# Minibinder variants against a bacterial HSP90-like ATPase domain

The target is a bacterial protein containing a histidine kinase/HSP90-like ATPase domain, and the sequence used may cover just one domain of it.

Target sequence: MPDDLILTVPPIWEEIEGVREAVRAHLQRQGIGDGSVDALSMVATELMENANKYGAFGVGDKITMTLEQGSAAITVGVRHAIGAADDSNLVRLDRTVQWIRGFQDPFEAYVARLEEVSAQSLYSEESGLGLVRIAYEGRAILDFCLEADGTVTVSAVYPL

Starting binder, 76 residues: SKRRIARKALRVALKTIKEALEGGATVDKLQKIENLFVQPLANWLEDNGLHLEPEGIAILSSMQQAFKEAKAEAAS

Predicted structure:
């Protein structure tokens, strides 16, 4: 669809950093307001970073990000491979998503997470804040789906 | 329940700022705490129209000012 964006990038931190700019430029071309552009760019980046940290990648494997624009929402999806040895990462993802969804106000999840982590270890290396930021700053509803081919798609639905 | 969330967030913010200031955090770490916690808390309070008690507001403002001064001093 002409309003959709699809990016396929290798699981390399430098390549993932470029996703923010690509998403921003695409949304600006679609006339999306600056606040939503900022939020969606952050959501896409955090989902990509999550995929890079927890995905399983062989030679040539890539991460696929999609922006699907609907009339009432934009859905950001990130699809990546999972390995059989990474079942614990899938369990952690599920637990985190369900834990976040259990809060009536996702800002409460953000505060709870910040309270649990030390200032020393948090802000550069701890991935738990990324998913919580999606829910609270992005105002997006998180979910995930294990695909038939053994890949996982983590999605965030951002209401317009 | 927004007031309960606000009170908890204030306590966590004050603890986090105090620990960073007492621990001699770097400019980079202080900037990250401001971007990831202090500023979002202020924005959330404003977005929800929350009226903290005047004492709590004064304490938060004083800590934010001390935080800005510490960043400026560390950068010089």
């Amino acid at each position: 669809m002409p309003d959709d964006l699809i990016l396929t990038v290798p699981p390399i931190w430098e390549e993932i950093e470029g996703v923010r700019e690509a998403v921003r430029a695409h949304l600006q071309r679609q006339g999306i307001g600056d606040g939503s552009v900022d939020a969606l760019s952050m959501v896409a980046t955090e989902l990509m970073e999550n995929a890079n940290k927890y995905g399983a990648f062989g030679v040539g494997d890539k991460i696929t990000m999609t922006l699907e624009q609907g009339s009432a929402a934009i859905t950001v999806g990130v699809r990546h491979a999972i390995g059989a040895a990474d079942d614990s990462n899938l369990v952690r993802l599920d637990r985190t998503v369900q834990w976040i969804r259990g809060f009536q106000d996702p800002f409460e999840a953000y505060v709870a997470r910040l309270e649990e982590v030390s200032a020393q270890s948090l802000y550069s290396e701890e991935s738990g804040l990324g998913l919580v930021r999606i829910a609270y700053e992005g105002r997006a509803i998180l979910d995930f789906c294990l695909e038939a081919d053994g890949t996982v798609t983590v999605s965030a639905v951002y209401p317009l | 329940s927004k007031r309960r969330i606000a009170r908890k967030a204030l306590r966590v913010a004050l603890k986090t700022i105090k620990e960073a200031l007492e621990g001699g955090a770097t400019v980079d770490k202080l900037q990250k705490i401001e971007n990831l916690f202090v500023q979002p808390l202020a924005n959330w309070l404003e977005d929800n129209g929350l009226h903290l008690e005047p004492e709590g507001i004064a304490i938060l403002s004083s800590m934010q000012q001390a935080f800005k001064e510490a960043k400026a001093e560390a950068a010089s």

The target site is mostly helical. It includes aromatic F107, Y110, Y123 and Y136, aliphatic V111, L114, L122 and L129, and acidic E108, E115 and D105, the last in a loop. Helices 1 and 2 of the binder lie against it.

All structures and binding effects described here come from computation, not experiment. Every mutation is in the binder, and each variant is built on and compared with the best design so far, called the reference.

## The surface around target F107

The first variant combines A9→P, V12→M, K29→Q and L41→I, and is a far poorer predicted binder. In the starting design, A9 rests on target F107 and V111, V12 on V111 and E115, and L41 on F107, while K29 has no persistent contact. The variant cannot be placed reliably on the target. Proline may disrupt helix 1, but the mutations cannot be judged separately here.

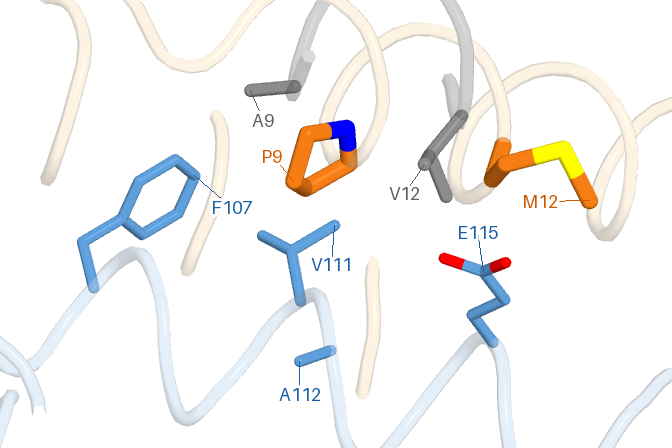
V12→M and A9→P near target F107, V111, A112 and E115, with old side chains in gray, new ones in orange and target residues in blue. Here and below, any dashes link polar atoms that lie close in one sampled model; the description keeps to bonds found in a majority of the models.

P40→V is predicted to boost binding greatly. Proline in helix 2 packs only against target Y136, whereas valine also reaches F107 and Y110. Elsewhere, binder K29 gains a hydrogen bond to target Q120, K32 a backbone hydrogen bond to Y123, and L36 a contact with L129. Valine probably fills the aromatic cluster better, and it restores the backbone NH that proline lacks, which may help the whole helix settle. This variant becomes the reference.

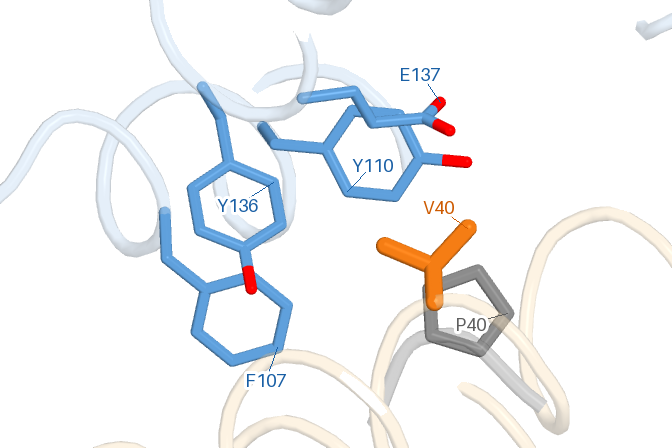
P40→V with target F107, Y110, Y136 and E137.

## Along binder helix 2

N43→M gives a predicted loss. Asparagine only grazes target Y136, and methionine grazes Y136 and E137 without packing firmly. A greasy side chain left exposed beside an acid may be a cost with no return. N43 stays.

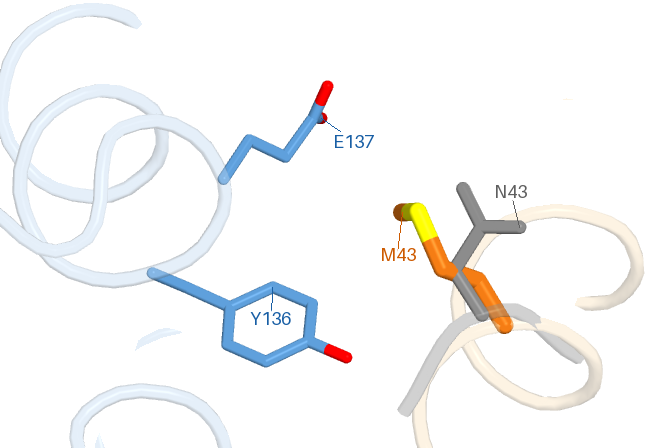
N43→M beside target Y136 and E137.

K32→R leaves predicted binding essentially unchanged. Both residues pack against target Y123 and form a backbone hydrogen bond with it, so either long, basic side chain seems to serve. The reference keeps lysine.

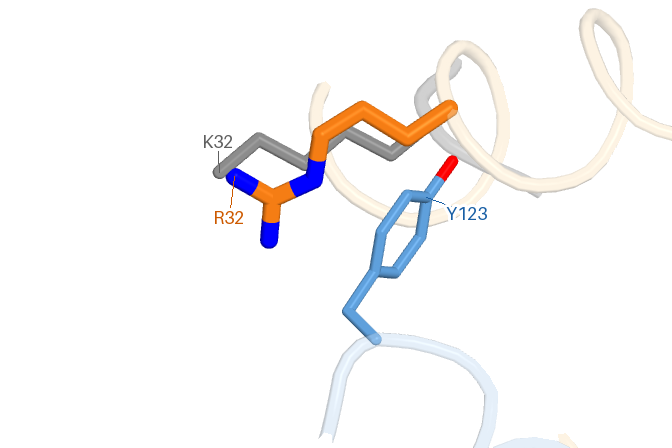
K32→R next to target Y123.

L41→I is predicted to be tolerated, with no clear gain. Isoleucine covers target F107 as leucine does, suggesting that the branch point matters little here and that this mutation is an unlikely cause of the first variant's loss. Leucine is retained.

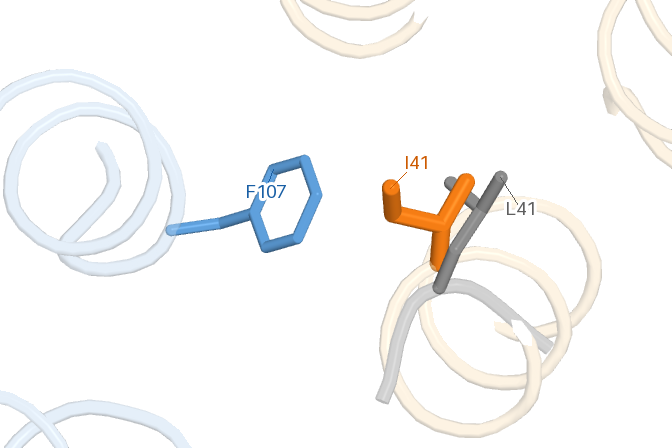
L41→I against target F107.

Together, L36→Y, V40→I, L41→Y and W44→M are predicted to be severely damaging. In the reference, L36 packs on target L122 and L129, V40 and L41 meet F107, and W44 hydrogen-bonds to D105 while lying against F107 and Y136. No dependable binding arrangement emerges for the variant. The larger side chains may crowd this face, and methionine cannot donate tryptophan's hydrogen bond, but no single mutation can be blamed. None is kept.

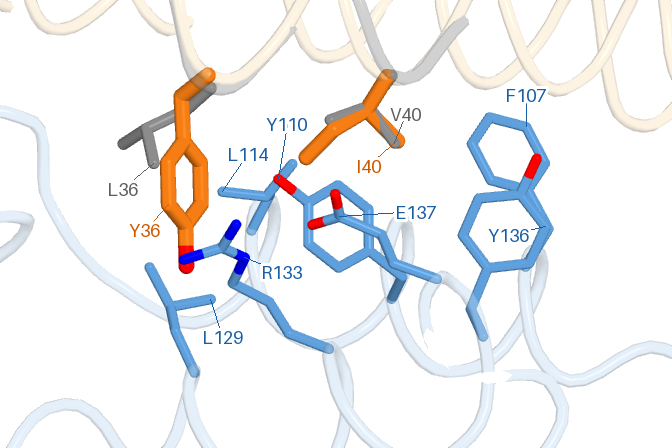
L36→Y and V40→I, laid onto the earlier design's pose, with target F107, Y110, L114, L129, R133, Y136 and E137.

## The region of target L122 and Y123

K29→Q yields a better predicted binder. Lysine's hydrogen bond to target Q120 gives way to glutamine packing on Y123, and binder K32 loses its backbone hydrogen bond to that tyrosine. A neutral amide against the ring may be worth more than these probably exposed polar contacts. Q29 enters the reference, showing that a mutation from an unfavorable combination can be useful alone in another background.

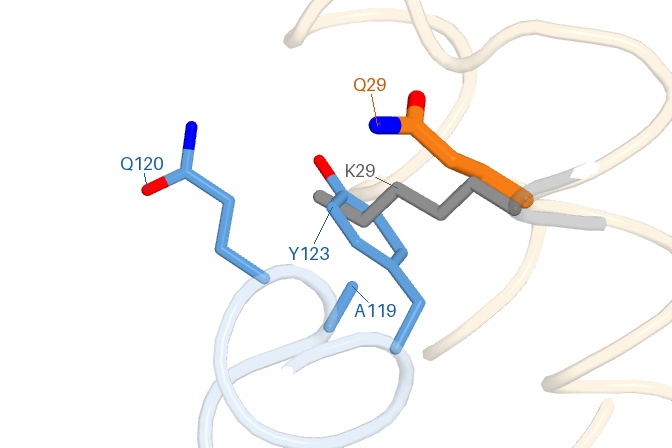
K29→Q among target A119, Q120 and Y123.

A20→M is predicted to diminish binding. Alanine in helix 1 only brushes target A119. Methionine reaches Y123, but binder K32 loses its packing on that ring and T16 its packing on A119. The longer side chain appears to displace existing contacts, and alanine stays.

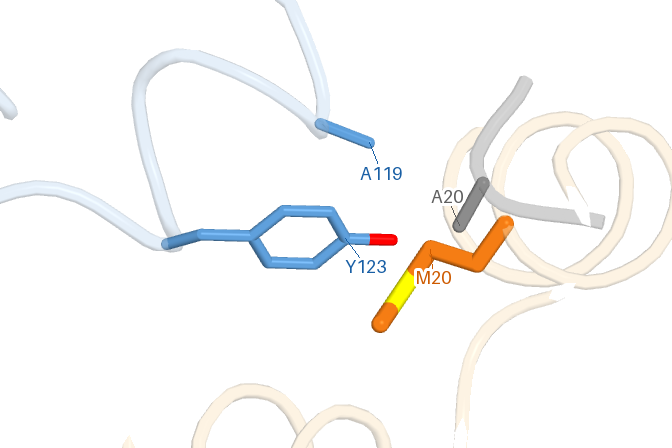
A20→M near target A119 and Y123.

L36→H brings a predicted gain. Histidine keeps leucine's backbone hydrogen bond to target Y110 and its packing on L122 and L129, and adds a hydrogen bond to the backbone of L122. A ring that both packs and satisfies a backbone polar group plausibly explains the gain, even though binder A9 loses contact with target F107 and V12 with V111. H36 is carried forward.

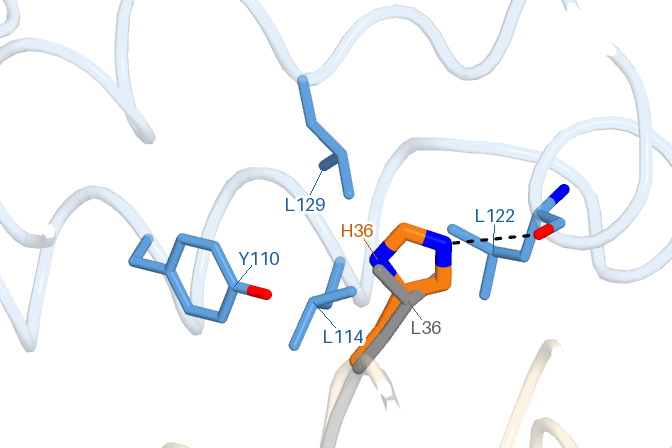
L36→H with target Y110, L114, L122 and L129.

## Around target D105 and E108

K2→H is predicted to be neutral. Lysine's salt bridge to target D105 is replaced by a marginal contact, which suggests that this ion pair near the binder's N-terminus contributes little. The reference is unchanged.

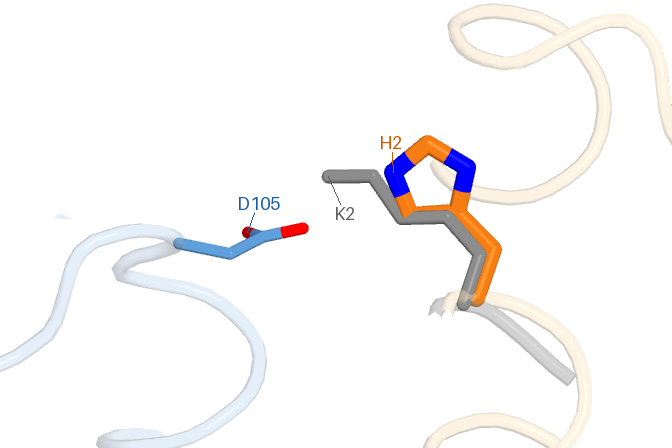
K2→H beside target D105.

The combination of R3→M, K8→R, Q29→N and W44→Y is predicted to be advantageous. Position 3 has no lasting target contact before or after. R8 keeps lysine's contacts with target V111 and E115, and adds a salt bridge to E108 and packing on A112. N29 rests on Y123 as glutamine does. Y44 preserves tryptophan's hydrogen bond to D105 and its packing on D105, F107 and Y136, but drops a backbone hydrogen bond to Y136. Binder I5 also gains contact with D105, and A9 returns to F107. Helix 1 may be seated better, although the credit cannot be assigned to any one mutation. All four pass into the reference.

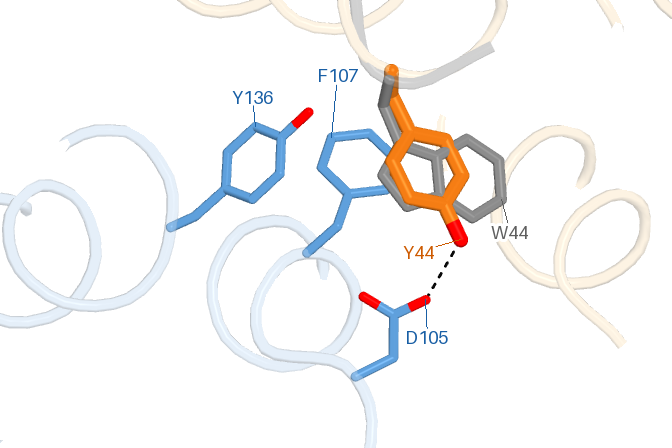
W44→Y with target D105, F107 and Y136.

## Near target L114 and L122

With T16→S, K18→R, N29→Q and H36→F, the design is a poorer predicted binder. Serine only skims target A119, where threonine packs. Position 18 stays off the interface, and position 29 stays on Y123. Phenylalanine adds packing on L114 but cannot hydrogen-bond to the L122 backbone. Either that missing bond or the looser fit at 16 could contribute, despite a new hydrogen bond from binder K15 to the target E115 backbone. The variant is set aside.

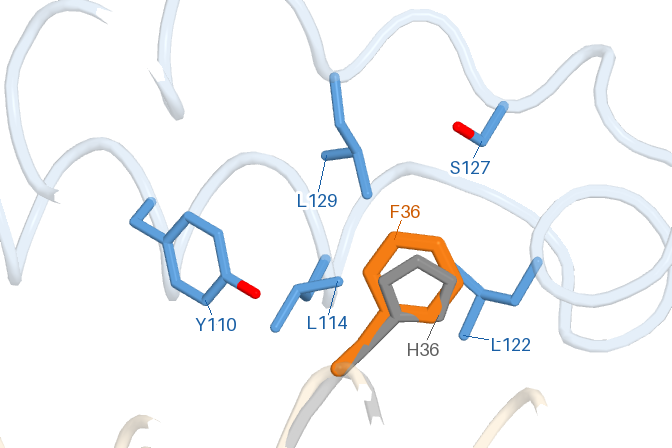
H36→F with target Y110, L114, L122, S127 and L129.

A large predicted loss follows from K2→M, I33→F, F37→W and N43→Y. M2 gives up the salt bridge to target D105. F33 keeps isoleucine's contact with L122 but not with Y123, W37 stays on L114, and Y43 now packs on Y136. Binder V12 and A25 gain contacts, but K32 leaves Y123, and H36 loses its backbone-mediated bonds to Y110 and L122, making a different hydrogen bond to Y110. Extra bulk at 33 and 37 may shift H36, though neither mutation is tested alone. The reference stands.

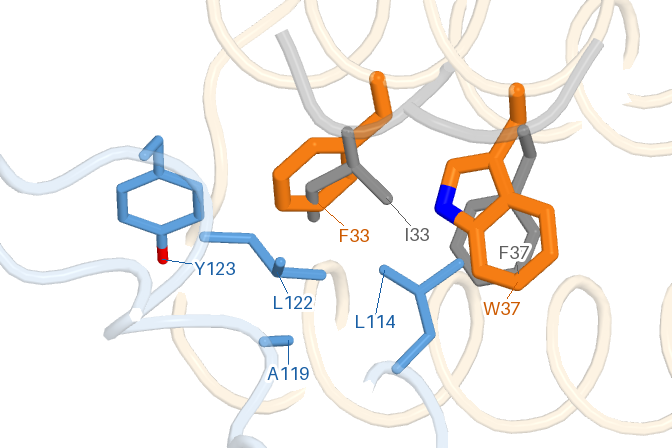
I33→F and F37→W near target L114, A119, L122 and Y123.

The reversion H36→L is predicted to diminish binding. Like phenylalanine, leucine packs on target L114, L122 and L129 and keeps the backbone hydrogen bond to Y110, but offers nothing to the L122 backbone. This single change supports the inference that histidine's hydrogen bond outweighs added hydrophobic contact. H36 remains.

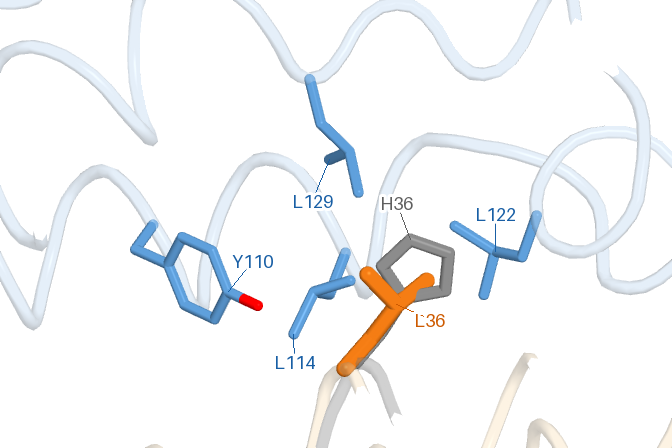
H36→L among target Y110, L114, L122 and L129.

## The acidic patch and the aromatic cluster

R8→K makes no appreciable difference to predicted binding. Lysine keeps the salt bridge to target E115 and the packing on V111, while the contacts with E108 and A112 disappear. Arginine alone is therefore unlikely to explain the gain of the combination that introduced it, although the reference retains it.

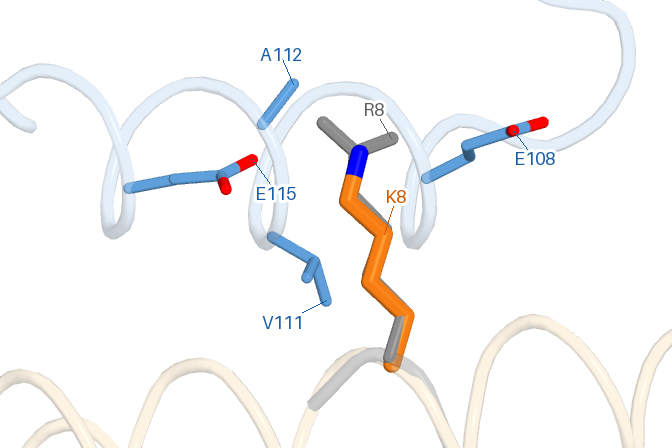
R8→K with target E108, V111, A112 and E115.

L14→Q, V40→P, D47→Q and K68→E are jointly predicted to diminish binding sharply. Positions 14 and 68 make no steady target contact, and position 47 remains at the fringe of target Y136. Proline only grazes F107, Y110 and Y136, against which valine packs. Binder H36 also loses its hydrogen bond and packing with L122, and Y44 comes off Y136. Given the earlier effect of P40→V alone, proline is the likeliest cause, though the other mutations may contribute. The variant is not adopted.

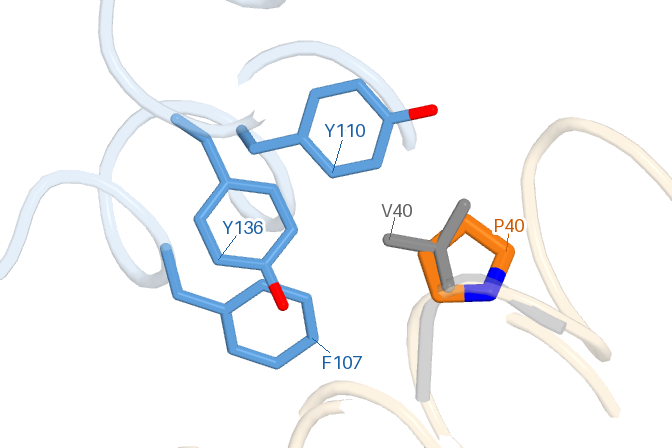
V40→P against target F107, Y110 and Y136.

## The resulting interface

The best design carries R3→M, K8→R, K29→N, L36→H, P40→V and W44→Y. It is a far better predicted binder than the starting design, and its interface is modelled with confidence.

Final binder: SKMRIARRALRVALKTIKEALEGGATVDNLQKIENHFVQVLANYLEDNGLHLEPEGIAILSSMQQAFKEAKAEAAS

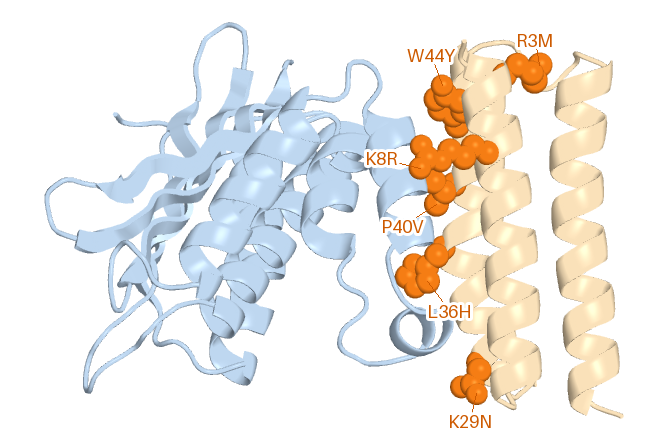
The whole final complex, with the target in pale blue, the binder in pale orange and side chains that differ from the start as orange spheres.

The predictions favor a binder whose helix 2 carries the interface. Position 40 suits a compact hydrophobic residue, valine, among target F107, Y110 and Y136. Position 36 suits histidine, which both packs against target L122 and hydrogen-bonds to its backbone. Position 29 favors a neutral amide against target Y123, and position 41 accepts leucine or isoleucine on F107. At 44, the favored designs have an aromatic residue that can hydrogen-bond to target D105, and they keep I33 and F37 against the target's leucines.

On helix 1, binder I5, A9, V12 and T16 supply close packing. Lysine and arginine serve about equally at 8, opposite target E115, as they do at 32 on helix 2, while the salt bridge at 2 appears dispensable. The predictions argue against proline at 40, a purely hydrophobic side chain at 36, and methionine at the edge positions 20 and 43. With less certainty, they also disfavor proline at 9 and enlarging several packed residues of helix 2 at once.